Q: A glutamate flanked by histidines, the signature of zinc proteases, lies in this site. The target is a bacterial peptidase M41 domain-containing protein, with this sequence: MAELEESIERVIAGPERKSRVISDEEKRIVAYHESGHTLVAAILPNTDPVHKVSIIARGAAALGYTLQLPTEDKYLTKESEILDTLCVLLAGRAAEEIIFNELSTGAQNDVERVTKLARNYVCKFGMSKTLGPQTFGRQQGNIFLGHDLVQEKEFSEKTAIEIDSEVSKIIKESYAKAKSLIEKNRDKLELLAKKLEEDEVLEADQILELLNLKKEKKEGSRKNNLVVGKETRQS

The starting design is a 75-residue minibinder: SKTRAQKYFLSKAEDLLEEAEEAEDVEAMQEKVKEFFEEMQDLNPNFTFFGLEMIPLLSKQDMVDLVRERVEDLQ

Here is the predicted structure of the unmutated complex.
Amino acid sequence: MAELEESIERVIAGPERKSRVISDEEKRIVAYHESGHTLVAAILPNTDPVHKVSIIARGAAALGYTLQLPTEDKYLTKESEILDTLCVLLAGRAAEEIIFNELSTGAQNDVERVTKLARNYVCKFGMSKTLGPQTFGRQQGNIFLGHDLVQEKEFSEKTAIEIDSEVSKIIKESYAKAKSLIEKNRDKLELLAKKLEEDEVLEADQILELLNLKKEKKEGSRKNNLVVGKETRQS
Amino acid sequence: SKTRAQKYFLSKAEDLLEEAEEAEDVEAMQEKVKEFFEEMQDLNPNFTFFGLEMIPLLSKQDMVDLVRERVEDLQ
């Protein structure tokens, strides 16, 4: 009786009710996704140092993160830092597209953050060259139905379209840059991802070694090898 | 030396770890853990986290381990 009922439930409810076991493919996807973040964060100049990258493949969950830690307190954020951050946020999805020619749902949070940051760049910080130094939209106070209808917008529908267009343009440009960086450094992405799959955690020194950022090959000599996070408290 | 943001998140992660270890309502605690990571990402744009939607799938022990690792990372 119980076995029959369970069989009927599985047929009717579909595979979503089955206990999920992390596949090697899902772990591989997470590893390449996080390696994309790590690679782009490590090579762009206006990012904080990469401290650690980790994946967690436990039971039904495939989790990962890339952690960058600032080396000092900063009270102002530069335009270049925002633009580099947009690239880093998009780098995980870019790695998935380049390596697998397919996207996963795990990047949804990154996409939401990119959209929010790009809108702030345009609407809150006034950094769009196209729209100039101004802000758009105000924090809504005590909002209820009638009040919302009166205060919902501070700008015309034409301006709203221009804002959306500018946000879309910035995201598109940042995504193209993230893909270009990953394509040009595909061998390093592969090294990171394979090592991350094996070890599940990579620390800053391991990341720098794998990316060859303390490069032996001539031009990038020791004299020009800047150790991220080695700066003293001079700034 | 730790930045102010790092100190802030370390303090919150330590409190969160204590709550997670003692949690009786695992679902409520999973939501608190998810909110912590969302706040960390909002206030520190250089932190990225894959699979936030999967936090409610974590067992209590995996959730505790996740938070503990963040305490260790921020120390």

How do they meet?

A: A short binder strand pairs with the target's Gly64 to Thr66, beside His33, Glu34 and His37, and binder helices and loops make contacts around it. All structures here are computed, and each change in binding reflects how a prediction model rates that variant's interface, with nothing measured.

Q: The first trial makes the mutations Thr48→Ser and Glu53→His. Thr48, in the binder's strand, rests on the target's His37 and pairs with Thr66. Glu53, in the third helix, has no steady contact. What happens?

A: Predicted binding is unchanged, so the starting design remains the parent sequence, the best so far. Ser48 keeps both contacts and hydrogen-bonds to the target's His37 and Asp110, while His53 only grazes the surface. The threonine's methyl group seems dispensable.

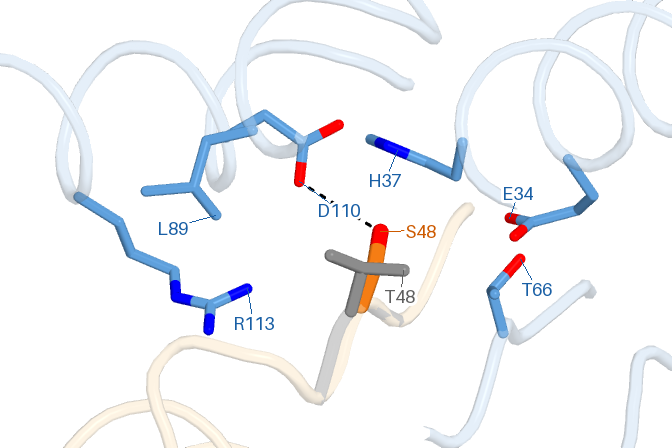
Thr48→Ser near the target's Glu34, His37, Thr66 and Asp110, with the old side chain gray, the new one orange and target residues blue. The close-ups each come from a single predicted structure, whose polar contacts are dashed; only those that persist from model to model count as bonds in the text.

Q: Next come Arg4→Lys and Gln41→Met. Arg4, in the first helix, touches the target's Asp73 and Tyr75. Gln41, in the second, lies against the target's Arg113 and makes a backbone hydrogen bond to it.

A: Predicted binding stays level, and neither is kept. Lys4 loses Tyr75, while Met41 retains Arg113 and adds Asn109. The effects may be small, or may cancel.

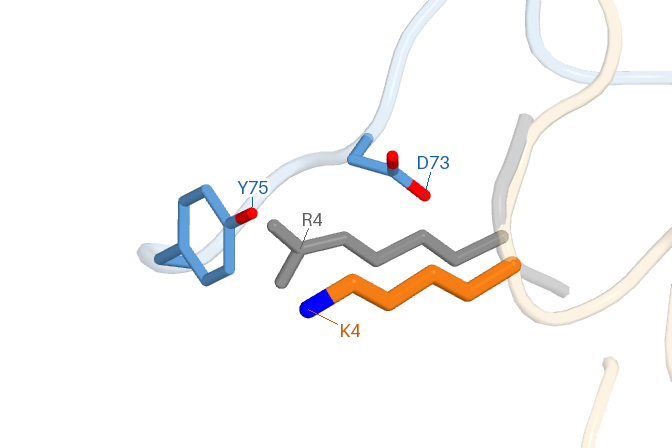
Arg4→Lys beside the target's Asp73 and Tyr75.

Q: What about Phe47→Leu with Leu74→Phe? Phe47, in the loop before the strand, sits on the target's Tyr65 and Leu67. Leu74, in the fourth helix, brushes the target's Leu69.

A: Again predicted binding is unchanged, and the parent stands. Leu47 covers the same residues, and Phe74 settles against Leu69. Position 47 apparently can manage without an aromatic ring.

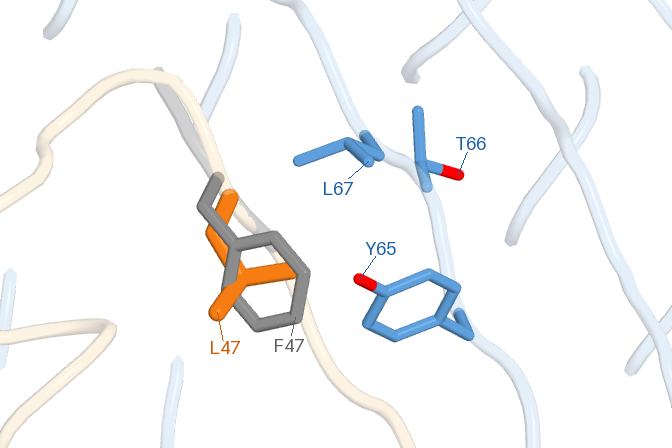
Phe47→Leu with the target's Tyr65, Thr66 and Leu67.

Q: How does Arg4→Asn fare with Glu53→Arg? Arg4 contacts the target's Asp73 and Tyr75, and Glu53 has no regular partner.

A: Predicted binding is improved, and both enter the parent sequence. Asn4 holds Asp73 but gives up Tyr75, while Arg53 hydrogen-bonds to the target's Gln108. Arginine's reach may help, though the mutations are not tested separately.

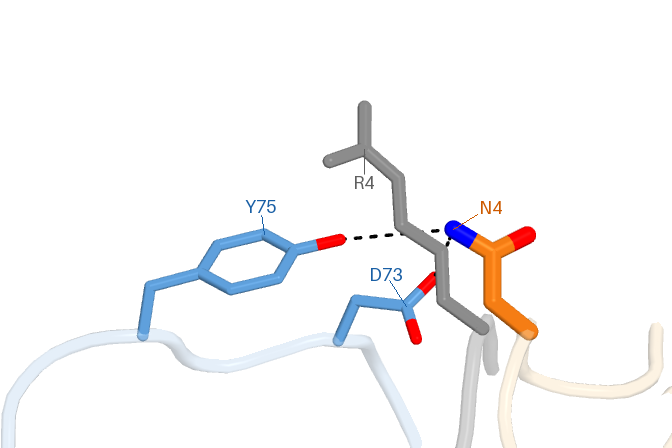
Arg4→Asn next to the target's Asp73 and Tyr75.

Q: Phe49→Lys comes alone. In the parent, this strand residue leans on the target's Tyr65.

A: Predicted binding is reduced, and the mutation is dropped. The model cannot place the binder with confidence, so there are no new contacts to describe. A flexible, charged chain is probably a poor substitute for a ring on this largely nonpolar surface.

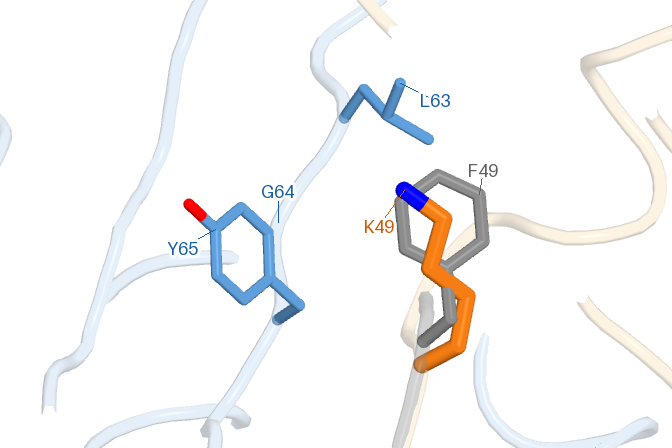
Phe49→Lys by the target's Leu63, Gly64 and Tyr65.

Q: And Arg70→Ile? Arg70, in the fourth helix, both touches and hydrogen-bonds to the target's Tyr65.

A: This improves predicted binding and is carried forward. Ile70 keeps the nonpolar contact without the hydrogen bond. The binder's Glu69 and Asp73 now also lie against Tyr65, and Glu69 bonds to the target's Ser54. A compact hydrophobic side chain likely suits the ring and leaves room for its neighbours.

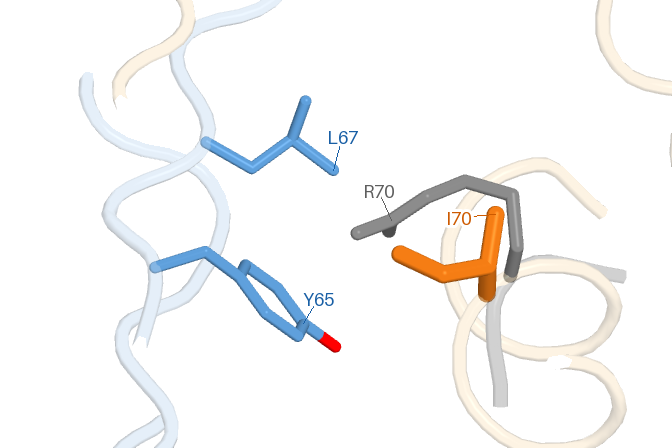
Arg70→Ile beside the target's Tyr65 and Leu67.

Q: Now take Asn46→Leu and Met54→Lys. Asn46, in the loop, hydrogen-bonds to the target's Asp48 and touches Gln68. Met54, in the third helix, covers the target's Ala61 and Leu63.

A: The pair reduces predicted binding and is discarded. Leu46 contacts Asp48, Gln68 and Thr85 but lacks the hydrogen bond. Lys54 leaves the nonpolar patch, and the binder's Leu58 also loses Leu63. A charge may disrupt that hydrophobic cluster, but either mutation could be responsible.

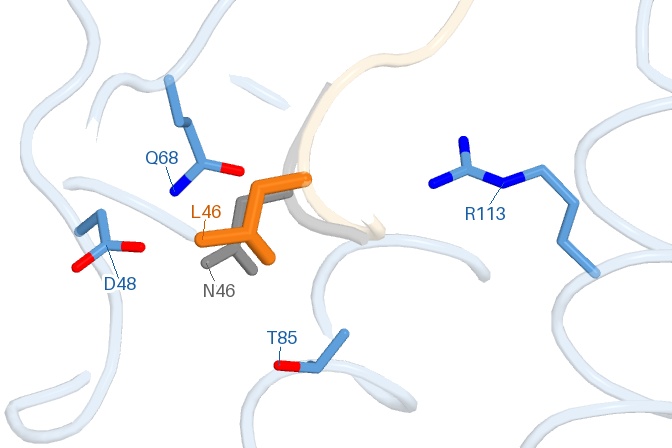
Asn46→Leu among the target's Asp48, Gln68, Thr85 and Arg113.

Q: What follows from Thr3→Ser plus Phe47→Trp? Thr3, near the binder's N-terminus, meets the target's Pro70, Glu72 and Asp73. Phe47 spans the target's Tyr65 and Leu67.

A: Predicted binding is reduced, so the parent stays. Ser3 only skims its partners, Trp47 loses Tyr65, and the binder's Phe49 and Met54 come off the target's Leu63. Tryptophan may be too bulky here, although the smaller serine could also contribute.

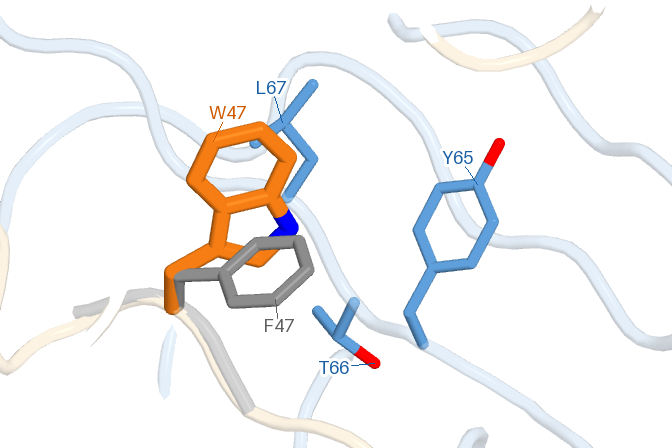
Phe47→Trp with the target's Tyr65, Thr66 and Leu67.

Q: The next trial pairs Asn4→Arg with Gln41→Leu. Asn4 touches the target's Asp73, while Gln41 hydrogen-bonds to the target's Asn109 and rests on Arg113.

A: Here predicted binding is improved, and both are adopted. The restored Arg4 forms a salt bridge with Asp73 and regains Tyr75. Leu41 lies across Asn109 and Arg113, plausibly using the nonpolar part of the arginine's chain. In the binder's strand, Thr48 gains a hydrogen bond to Glu34, and Phe49 a backbone bond to Asn109. The credit cannot be divided.

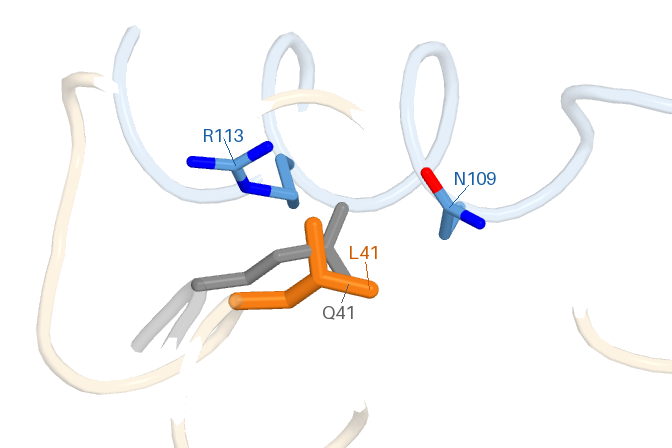
Gln41→Leu against the target's Asn109 and Arg113.

Q: Consider Phe49→Gly with Leu52→Ile. Phe49 now contacts the target's Leu63 as well as Asn109. Leu52, in the third helix, lightly touches the target's Gly106 and Asn109.

A: Predicted binding is reduced, and neither is retained. Gly49 makes only glancing contacts, Ile52 remains marginal, and the binder's Thr48 loses Glu34. Glycine removes the ring and can loosen a strand. Taken with the lysine result, this suggests that position 49 needs hydrophobic bulk.

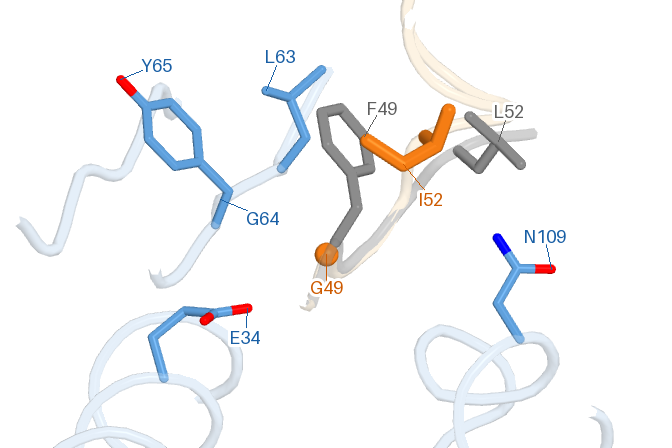
Phe49→Gly and Leu52→Ile near the target's Glu34, Leu63, Tyr65 and Asn109.

Q: What of Leu41→Met and Asn46→Thr? Leu41 lies on the target's Asn109 and Arg113. Asn46 hydrogen-bonds to the target's Asp48 and, backbone to backbone, to Gln68.

A: They leave predicted binding unchanged and are not taken up. Met41 makes the same contacts as leucine. Thr46 still touches Gln68 but loses both hydrogen bonds, so those appear not to be essential.

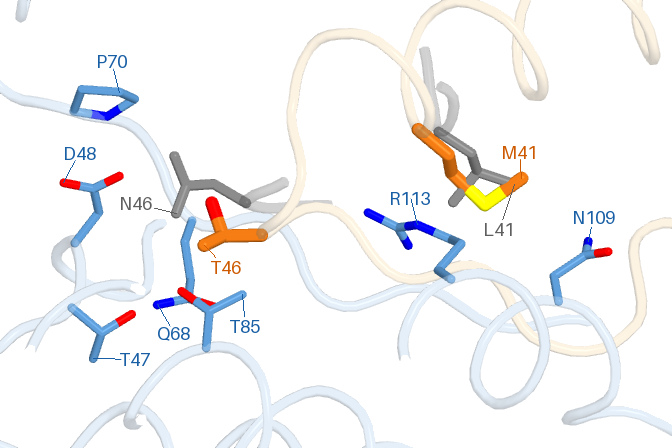
Asn46→Thr and Leu41→Met with the target's Asp48, Gln68, Asn109 and Arg113.

Q: Leu41→Glu puts an acid where leucine meets the target's Asn109 and Arg113. How does that go?

A: Predicted binding is reduced, and leucine stays. Glu41 forms a salt bridge with Arg113 and a hydrogen bond to Asn109, but it also sits near the target's negative Asp110. The binder's Thr48, Phe49 and Gly51 lose hydrogen bonds. Repulsion and the cost of shedding water probably outweigh the salt bridge.

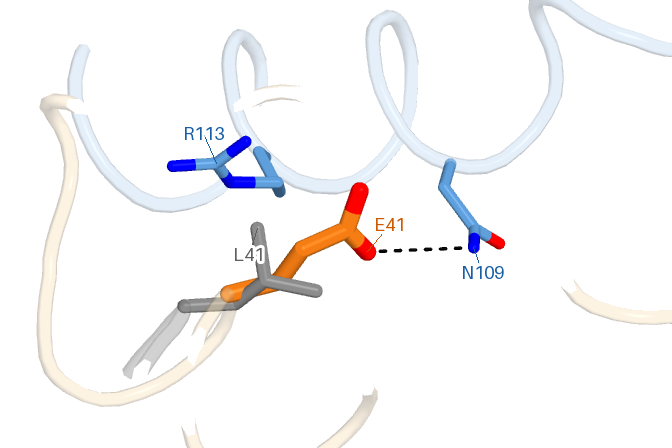
Leu41→Glu beside the target's Asn109 and Arg113.

Q: Then there is Gly51→Pro with Leu66→Met. Gly51, just after the strand, makes a backbone hydrogen bond with the target's Gly106. Leu66, in the fourth helix, touches the target's Ile56.

A: With these, predicted binding is reduced, and both are set aside. Met66 keeps Ile56. Pro51 contacts Leu63 and Gly106, but the backbone bond disappears and the binder's Phe50 loses its packing against Gly64. Proline is rigid and has no amide hydrogen, making it the likelier cause, though it is not tested alone.

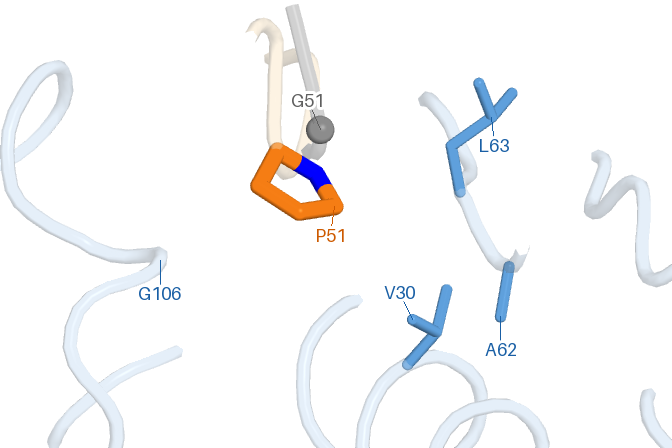
Gly51→Pro among the target's Val30, Ala62, Leu63 and Gly106.

Q: Leu41→Met returns, with Phe50→Tyr. Leu41 contacts the target's Asn109 and Arg113. Phe50, in the strand, nestles among the target's Ile29, Val30, His33 and Gly106, and pairs with Gly64.

A: Predicted binding holds steady, as does the parent. Met41 again matches leucine's contacts. Tyr50 loses Ile29 but hydrogen-bonds to the target's Ser104, so the pocket seems to accept a hydroxyl without rewarding it.

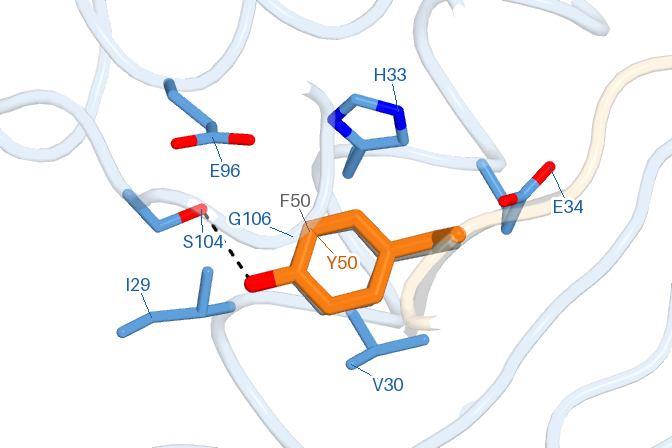
Phe50→Tyr near the target's Ile29, Val30, His33, Ser104 and Gly106.

Q: What does Leu41→Ala do, shortening the side chain that lies across the target's Asn109 and Arg113?

A: It reduces predicted binding and is not kept. Ala41 retains Arg113 but no longer reaches Asn109, and the binder's Thr48 and Phe49 lose their bonds to Glu34 and Asn109. A longer side chain may help seat the strand.

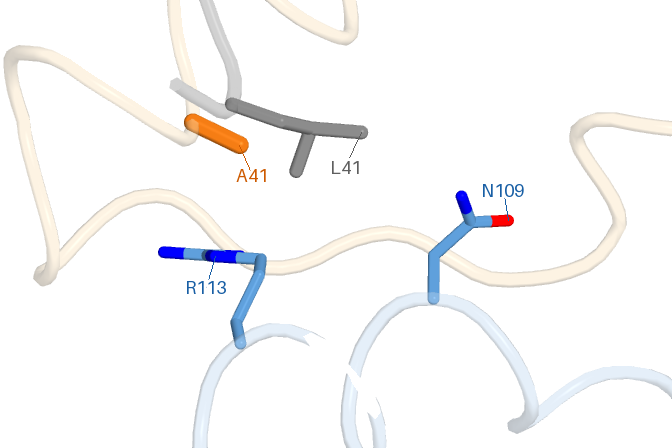
Leu41→Ala with the target's Asn109 and Arg113.

Q: Asn44→Leu comes with Asn46→Thr, both in the loop. Asn44 makes a backbone hydrogen bond to the target's Arg113, and Asn46 bonds to the target's Asp48 and Gln68.

A: Predicted binding is improved, and both join the parent sequence. Leu44 keeps the backbone bond, while Thr46 simply rests on Gln68. The binder's Pro45 regains a bond to Arg113, and Arg53 one to Gln108. Those changes also accompany Thr46 in the earlier neutral pair, so the contacts do not explain the gain. Leu44 may matter, but it is never isolated.

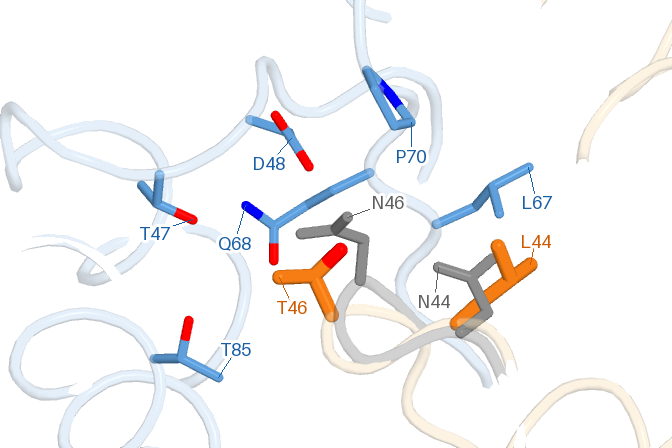
Asn46→Thr and Asn44→Leu near the target's Asp48, Leu67, Gln68 and Thr85.

Q: Which design is best overall?

A: That one, with a confidently modelled interface and predicted binding greatly improved over the start. It carries Gln41→Leu, Asn44→Leu, Asn46→Thr, Glu53→Arg and Arg70→Ile, with arginine back at position 4. Its sequence is: SKTRAQKYFLSKAEDLLEEAEEAEDVEAMQEKVKEFFEEMLDLLPTFTFFGLRMIPLLSKQDMVDLVREIVEDLQ

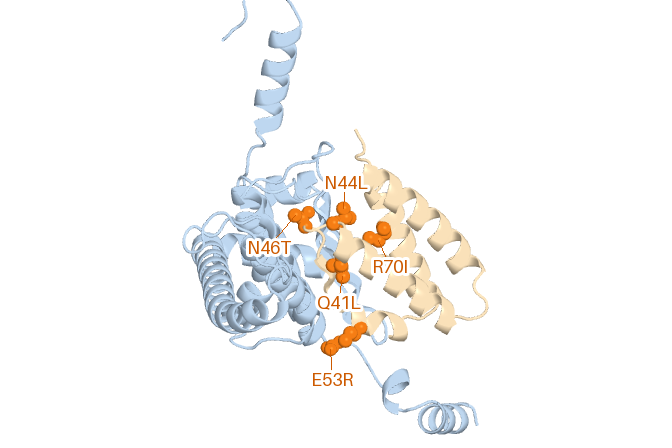
The whole final complex, with the target pale blue, the binder pale orange and side chains that differ from the start as orange spheres.

Q: What does this target want from a binder?

A: The predictions favor a strand paired with the target's Gly64 and Thr66, with a small hydroxyl side chain at binder position 48, phenylalanine at 49 and an aromatic ring at 50. Hydrophobic residues at binder positions 47, 54 and 70 cover the target's Leu63, Tyr65 and Leu67, with isoleucine at 70 the clearest single gain.

Position 41 suits leucine or methionine against the target's Asn109 and Arg113, while the following loop offers backbone hydrogen bonds to that arginine. Arginine at 4 and 53, leucine at 44 and threonine at 46 are favored only as parts of pairs.

The predictions argue against lysine at 49 and glutamate or alanine at 41. With less certainty, since they come in pairs, they also disfavor glycine at 49, tryptophan at 47, proline at 51 and lysine at 54.